Fitting an antibody to a charged helical surface

The site on this DUF3795 domain-containing protein posed a problem of mixed chemistry. Its helices and loops set acidic and basic side chains among hydrophobic ones, so an antibody had to cover nonpolar surface without stranding the neighbouring charges.

Target sequence: MSRISNNLVAPCGMNCGICQAYLRKENKCPGCFSGRKVNGEPIKCGRRLCKERKGDFCFECDKFPCDSIKRLDKRYREKYGMSEIENLEYIRDCGIEKFVKHEQKKWQSDKGTLCVQDKKYYK

Starting Fv: VH: EVQLVESGGGLVQPGGSLRLSCAASGFTEDSYPMHWVRQAPGKGLEWVARISFQSGRTRYADSVKGRFTISADTSKNTAYLQMNSLRAEDTAVYYCARIDPDNPATIGAFAYWGQGTLVTVSS VL: DIQMTQSPSSLSASVGDRVTITCRASQDIYLAGRNRLAWYQQKPGKAPKLLIYWADKLQSGVPSRFSGSGSGTDFTLTISSLQPEDFATYYCQQYYSNPLTFGQGTKVEIK

All structures and outcomes here were computed, and none was measured at the bench. Numbering is sequential along each chain; antibody residues are marked VH or VL, and the rest are the target's. Each step modified the incumbent, the best design so far.

The first step combined VH Arg59Ser, Ile107Leu and Gly108Leu. In CDR-H3, VH Ile107 had rested on Glu89, Tyr90 and Asp93, and VH Gly108 had grazed Asp93; VH Arg59 had skimmed Phe59, Glu60 and Cys61. Computed binding went down. No reliable pose emerged, leaving the cause unresolved.

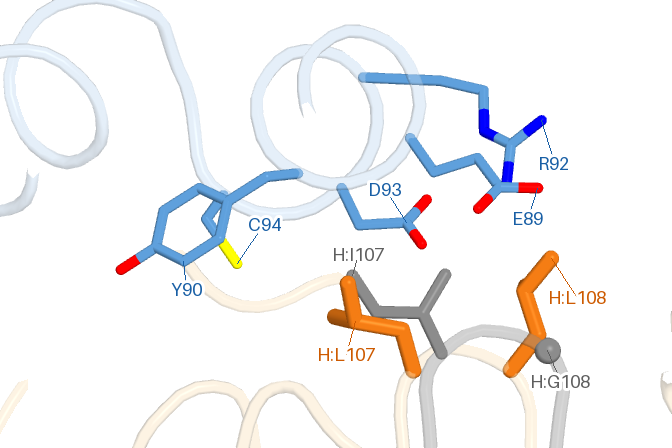
VH Ile107Leu and Gly108Leu near Glu89, Tyr90 and Asp93, with old side chains gray, new ones orange and target residues blue. Here and below, any dashes link polar atoms that lie close in one sampled model; the discussion ignores those that don't recur across predictions.

VH Pro104Leu replaced a CDR-H3 proline lying against Tyr90. It was predicted to be tolerated, without benefit, and the incumbent stayed. Leucine reached Cys94 as well, and VH Arg57 gained a hydrogen bond to the Lys54 backbone, but the added contact apparently counted for little.

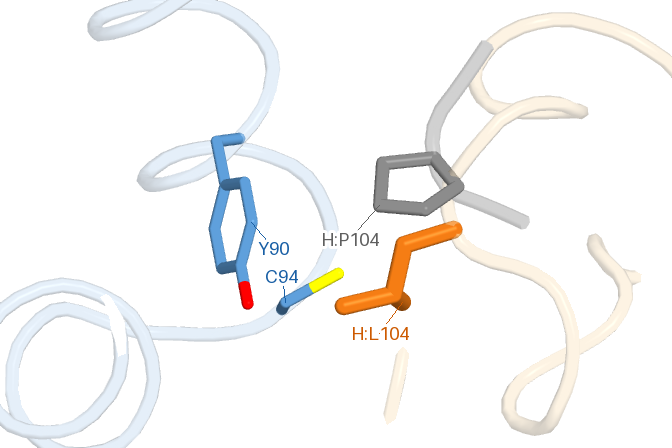
VH Pro104Leu with Tyr90 and Cys94.

Next, VL Ala32Asn altered a CDR-L1 residue that touched Ile85. Predicted binding was weaker, and the antibody could not be placed with confidence. A larger, polar amide may have been a poor substitute for a methyl group beside isoleucine.

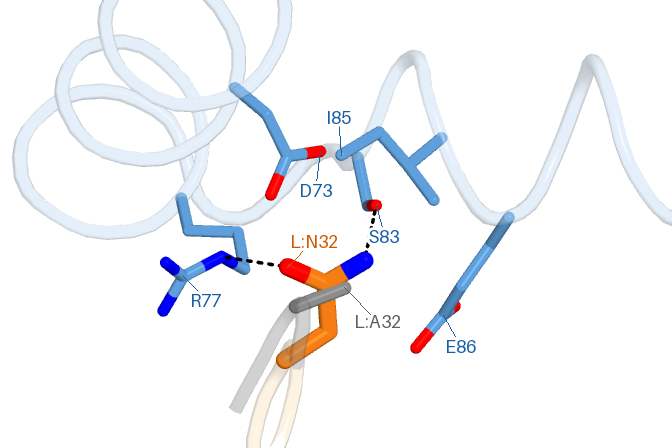
VL Ala32Asn near Asp73, Ser83 and Ile85.

VL Leu31Ala shortened the adjacent side chain, which had nestled against Pro65, Lys70 and Ile85. This was predicted to be harmful. The resulting pose was uncertain, but alanine probably lacked the reach to cover that patch.

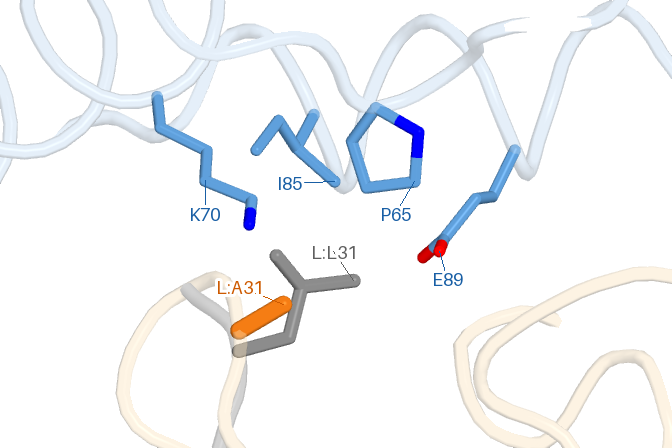
VL Leu31Ala with Pro65, Lys70 and Ile85.

VL Ala32Glu, Arg36His and Tyr96Glu came together. The alanine had contacted Ile85, the arginine had formed a salt bridge with Glu89, and the CDR-L3 tyrosine had leaned on Pro65 while hydrogen-bonding to Lys70. The variant was predicted to bind more weakly and gave no trustworthy pose. Adding acids and removing a cation near the target's carboxylates was a plausible cause.

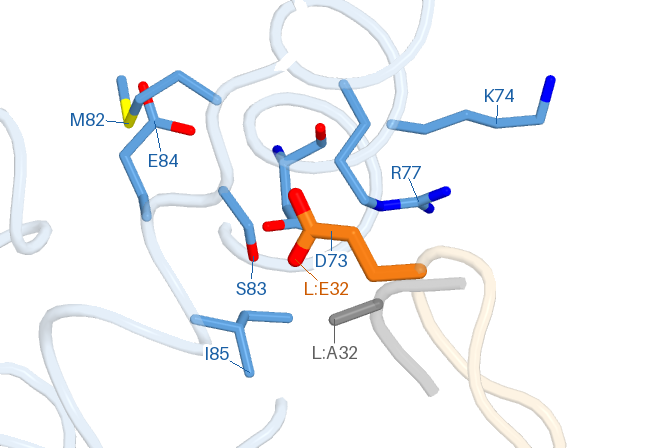
VL Ala32Glu, laid onto the earlier design's pose, near Asp73, Arg77 and Ile85.

In CDR-H1, VH Pro33Ala replaced a proline that sat against Asp93. Computed binding went up, making this the incumbent. The alanine formed a backbone-to-backbone hydrogen bond with Asp93, while VH Arg50 settled against Arg92 and VH Gln54 bonded to the Ile96 backbone. Proline has no amide hydrogen, so supplying that donor probably helped.

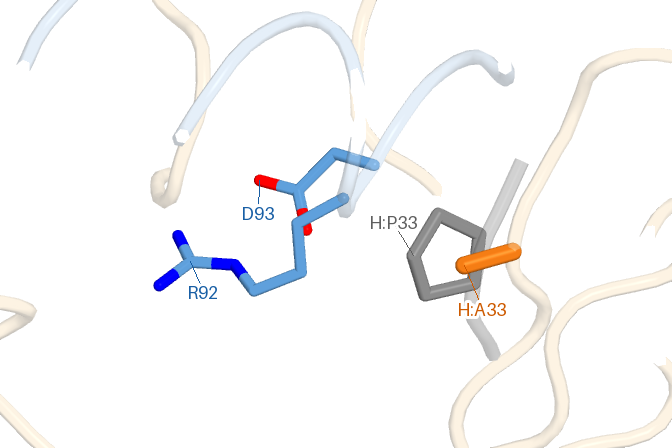
VH Pro33Ala beside Arg92 and Asp93.

VL Ala32Gln and Arg36Trp then changed the residues facing Ile85 and Glu89, respectively. Predicted binding was far weaker, with no dependable geometry to inspect. Tryptophan could not have kept the salt bridge, and both bulkier residues may have crowded the interface.

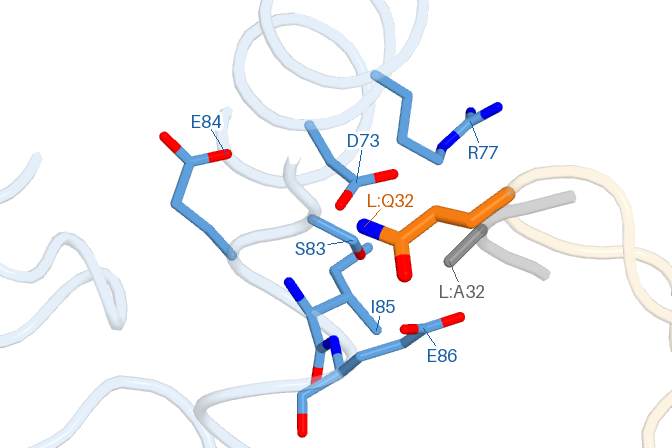
VL Ala32Gln, laid onto the earlier design's pose, near Ser83, Ile85 and Glu86.

VH Ser31Asp put an acid where serine had only brushed Asp93, Cys94 and Gly95. Computed binding was essentially unchanged, and the serine stayed. The aspartate lay near Glu97, whose like charge may have offset any benefit.

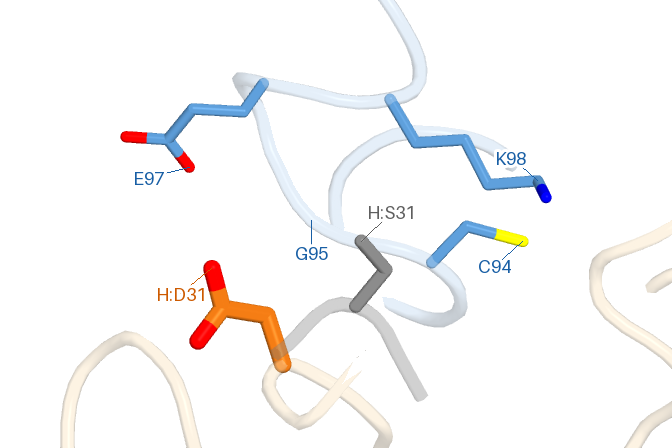
VH Ser31Asp near Gly95, Glu97 and Lys98.

The next step paired VH Ala105Pro, at a position without steady target contact, with VL Arg34Lys, whose starting salt bridge to Glu86 had by then faded to a glancing touch. The pair was predicted to be advantageous and was kept. Lysine restored the bridge, and VH Arg50 no longer sat close to the like charge of Arg92. The proline made no steady contact but might have stiffened CDR-H3, so neither substitution could claim the gain alone.

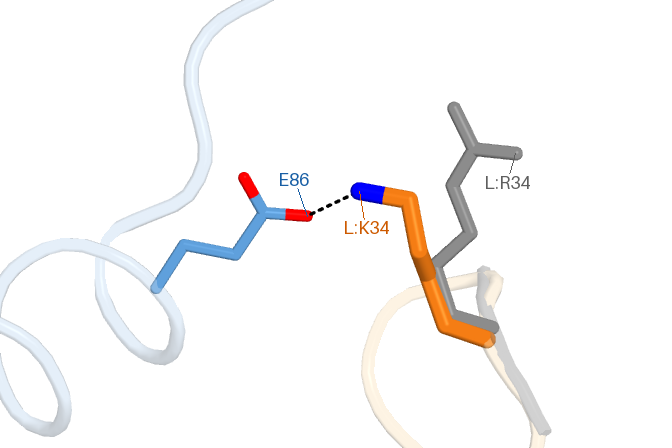
VL Arg34Lys with Glu86.

VH Arg57Tyr and VL Leu31Asp followed. The arginine had paired with Glu60 and bonded to the Lys54 backbone; the leucine had covered Pro65, Lys70 and Ile85. Computed binding went down sharply. Tyrosine merely lay against Glu60, while aspartate found a salt bridge to Arg77 but also approached Asp73. Elsewhere, VH Arg59 lost its bond to the Glu60 backbone and VH Pro104 left Tyr90. As with VL Leu31Ala, lost hydrophobic cover probably contributed.

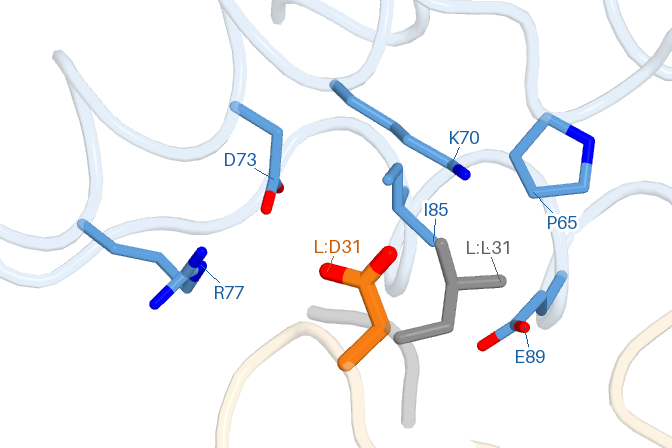
VL Leu31Asp among Pro65, Lys70, Asp73, Arg77 and Ile85.

In CDR-H2, VH Ser52Leu and Arg57Asn replaced a serine with no steady partner and that same arginine on Glu60 and Lys54. This design was predicted to bind more tightly and became the incumbent. Leucine packed against Phe59 and Arg92, asparagine stayed on Glu60, VH Ser55 hydrogen-bonded to Glu60, and VH Arg59 reached Asp62. Filling unused space may have outweighed the lost salt bridge.

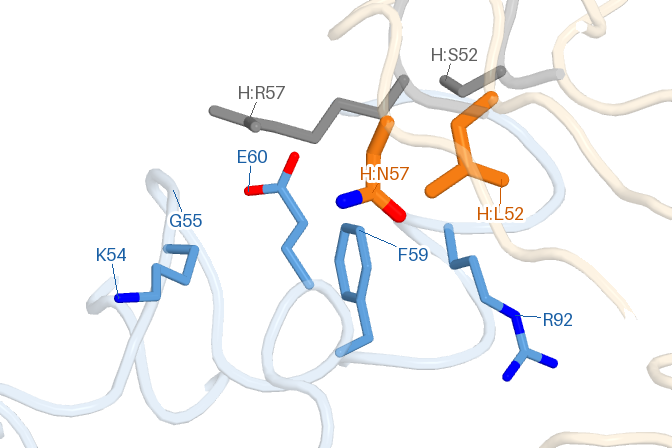
VH Ser52Leu and Arg57Asn with Lys54, Phe59, Glu60 and Arg92.

VH Ser31Asp then recurred, the serine now lacking any steady contact. It was predicted to be helpful and was carried forward. Aspartate only skimmed Cys94, Gly95 and Glu97, which hardly explained the gain. However, VH Pro101 now met Lys98, and VH Pro105 met Tyr90 and Cys94, suggesting an indirect effect that depended on the intervening substitutions.

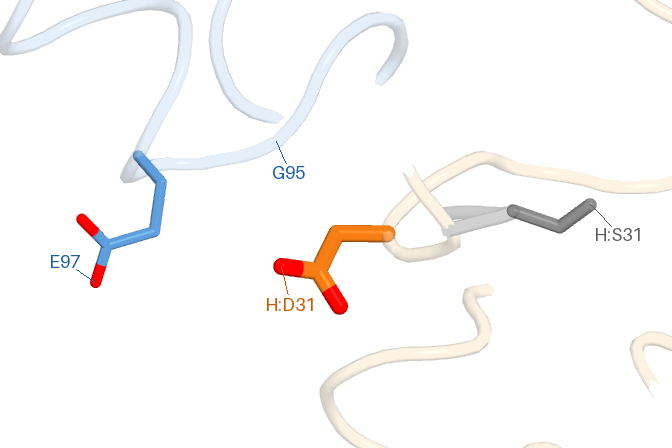
VH Ser31Asp near Gly95 and Glu97, with the old binder laid onto the new pose.

VH Leu52Gln, Ile99Val and Pro101Thr came next. The leucine had touched Phe59 and Arg92, the isoleucine Asp93, and the proline Lys98, to which its backbone also bonded. Predicted binding was stronger, and all three were retained. Glutamine kept the packing and added hydrogen bonds to the Ile91 and Arg92 backbone. Valine stayed on Asp93, while threonine added a side-chain bond to Lys98 and touched Cys94, which VH Tyr32 released. Gaining hydrogen bonds while preserving packing was the likely advantage, though no substitution was tested alone.

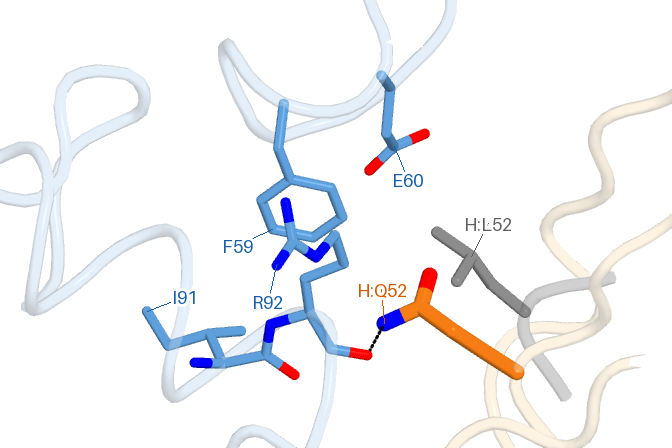
VH Leu52Gln with Phe59, Ile91 and Arg92.

Another step joined VH Asn57Asp to VL Ala32Ser and Tyr96Asp. The asparagine had hydrogen-bonded to Glu60, the alanine had touched Ile85, and the tyrosine had held Pro65 and Lys70. The combination was predicted to be damaging. Serine kept Ile85 and bonded to Asp73 and Ser83, but VH Asp57 faced the like charge of Glu60, and VL Asp96 scarcely reached Pro65. Repulsion and the missing ring probably outweighed the new bonds.

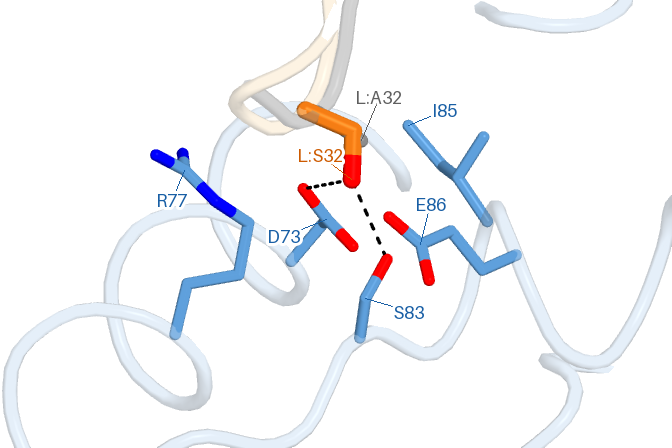
VL Ala32Ser with Asp73, Ser83 and Ile85.

VH Asp31Asn and Arg59Tyr were tried with VL Tyr96Glu. The aspartate had rested on Gly95, the arginine had engaged Glu60 and formed a salt bridge with Asp62, and the tyrosine had again held Pro65 and Lys70. The variant was predicted to bind much more weakly. Asparagine bonded to Glu97 and the Gly95 backbone, but VH Tyr59 simply lay against Asp62, VL Glu96 only grazed the tyrosine's former partners, and VH Ile107 left Asp93. Losing both an ion pair and aromatic packing seemed the likeliest cause.

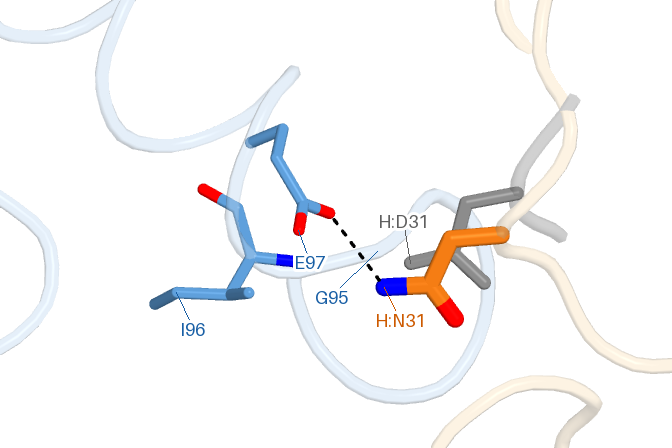
VH Asp31Asn near Gly95, Ile96 and Glu97.

The best design carried VH Ser31Asp, Pro33Ala, Ser52Gln, Arg57Asn, Ile99Val, Pro101Thr and Ala105Pro, with VL Arg34Lys. Its predicted binding was far stronger than at the start, and its interface was confidently modelled.

Final Fv: VH: EVQLVESGGGLVQPGGSLRLSCAASGFTEDDYAMHWVRQAPGKGLEWVARIQFQSGNTRYADSVKGRFTISADTSKNTAYLQMNSLRAEDTAVYYCARVDTDNPPTIGAFAYWGQGTLVTVSS VL: DIQMTQSPSSLSASVGDRVTITCRASQDIYLAGKNRLAWYQQKPGKAPKLLIYWADKLQSGVPSRFSGSGSGTDFTLTISSLQPEDFATYYCQQYYSNPLTFGQGTKVEIK

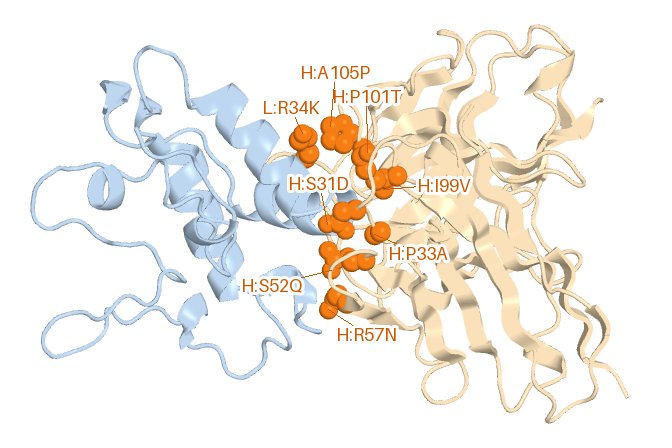
The final complex, with the target pale blue, the binder pale orange and side chains that differ from the start as orange spheres.

On VH, the predictions favored hydrogen bonding along the target's Ile91 to Lys98 stretch: a free backbone amide at position 33, and side chains that both pack and bond at 52 and 101. They also favored keeping hydrophobic VH Ile107 over Tyr90, with neutral VH Asn57 and cationic VH Arg59 facing Glu60 and Asp62. On VL, they favored hydrophobic Leu31, small Ala32 and aromatic Tyr96 across the target's Pro65 and Ile85 patch, with cations at VL 34 and 36 for Glu86 and Glu89. They argued against trimming VL Leu31, enlarging VL Ala32, or placing acids at VL 31, VL 96 or VH 57, although the evidence against acids came entirely from combined substitutions.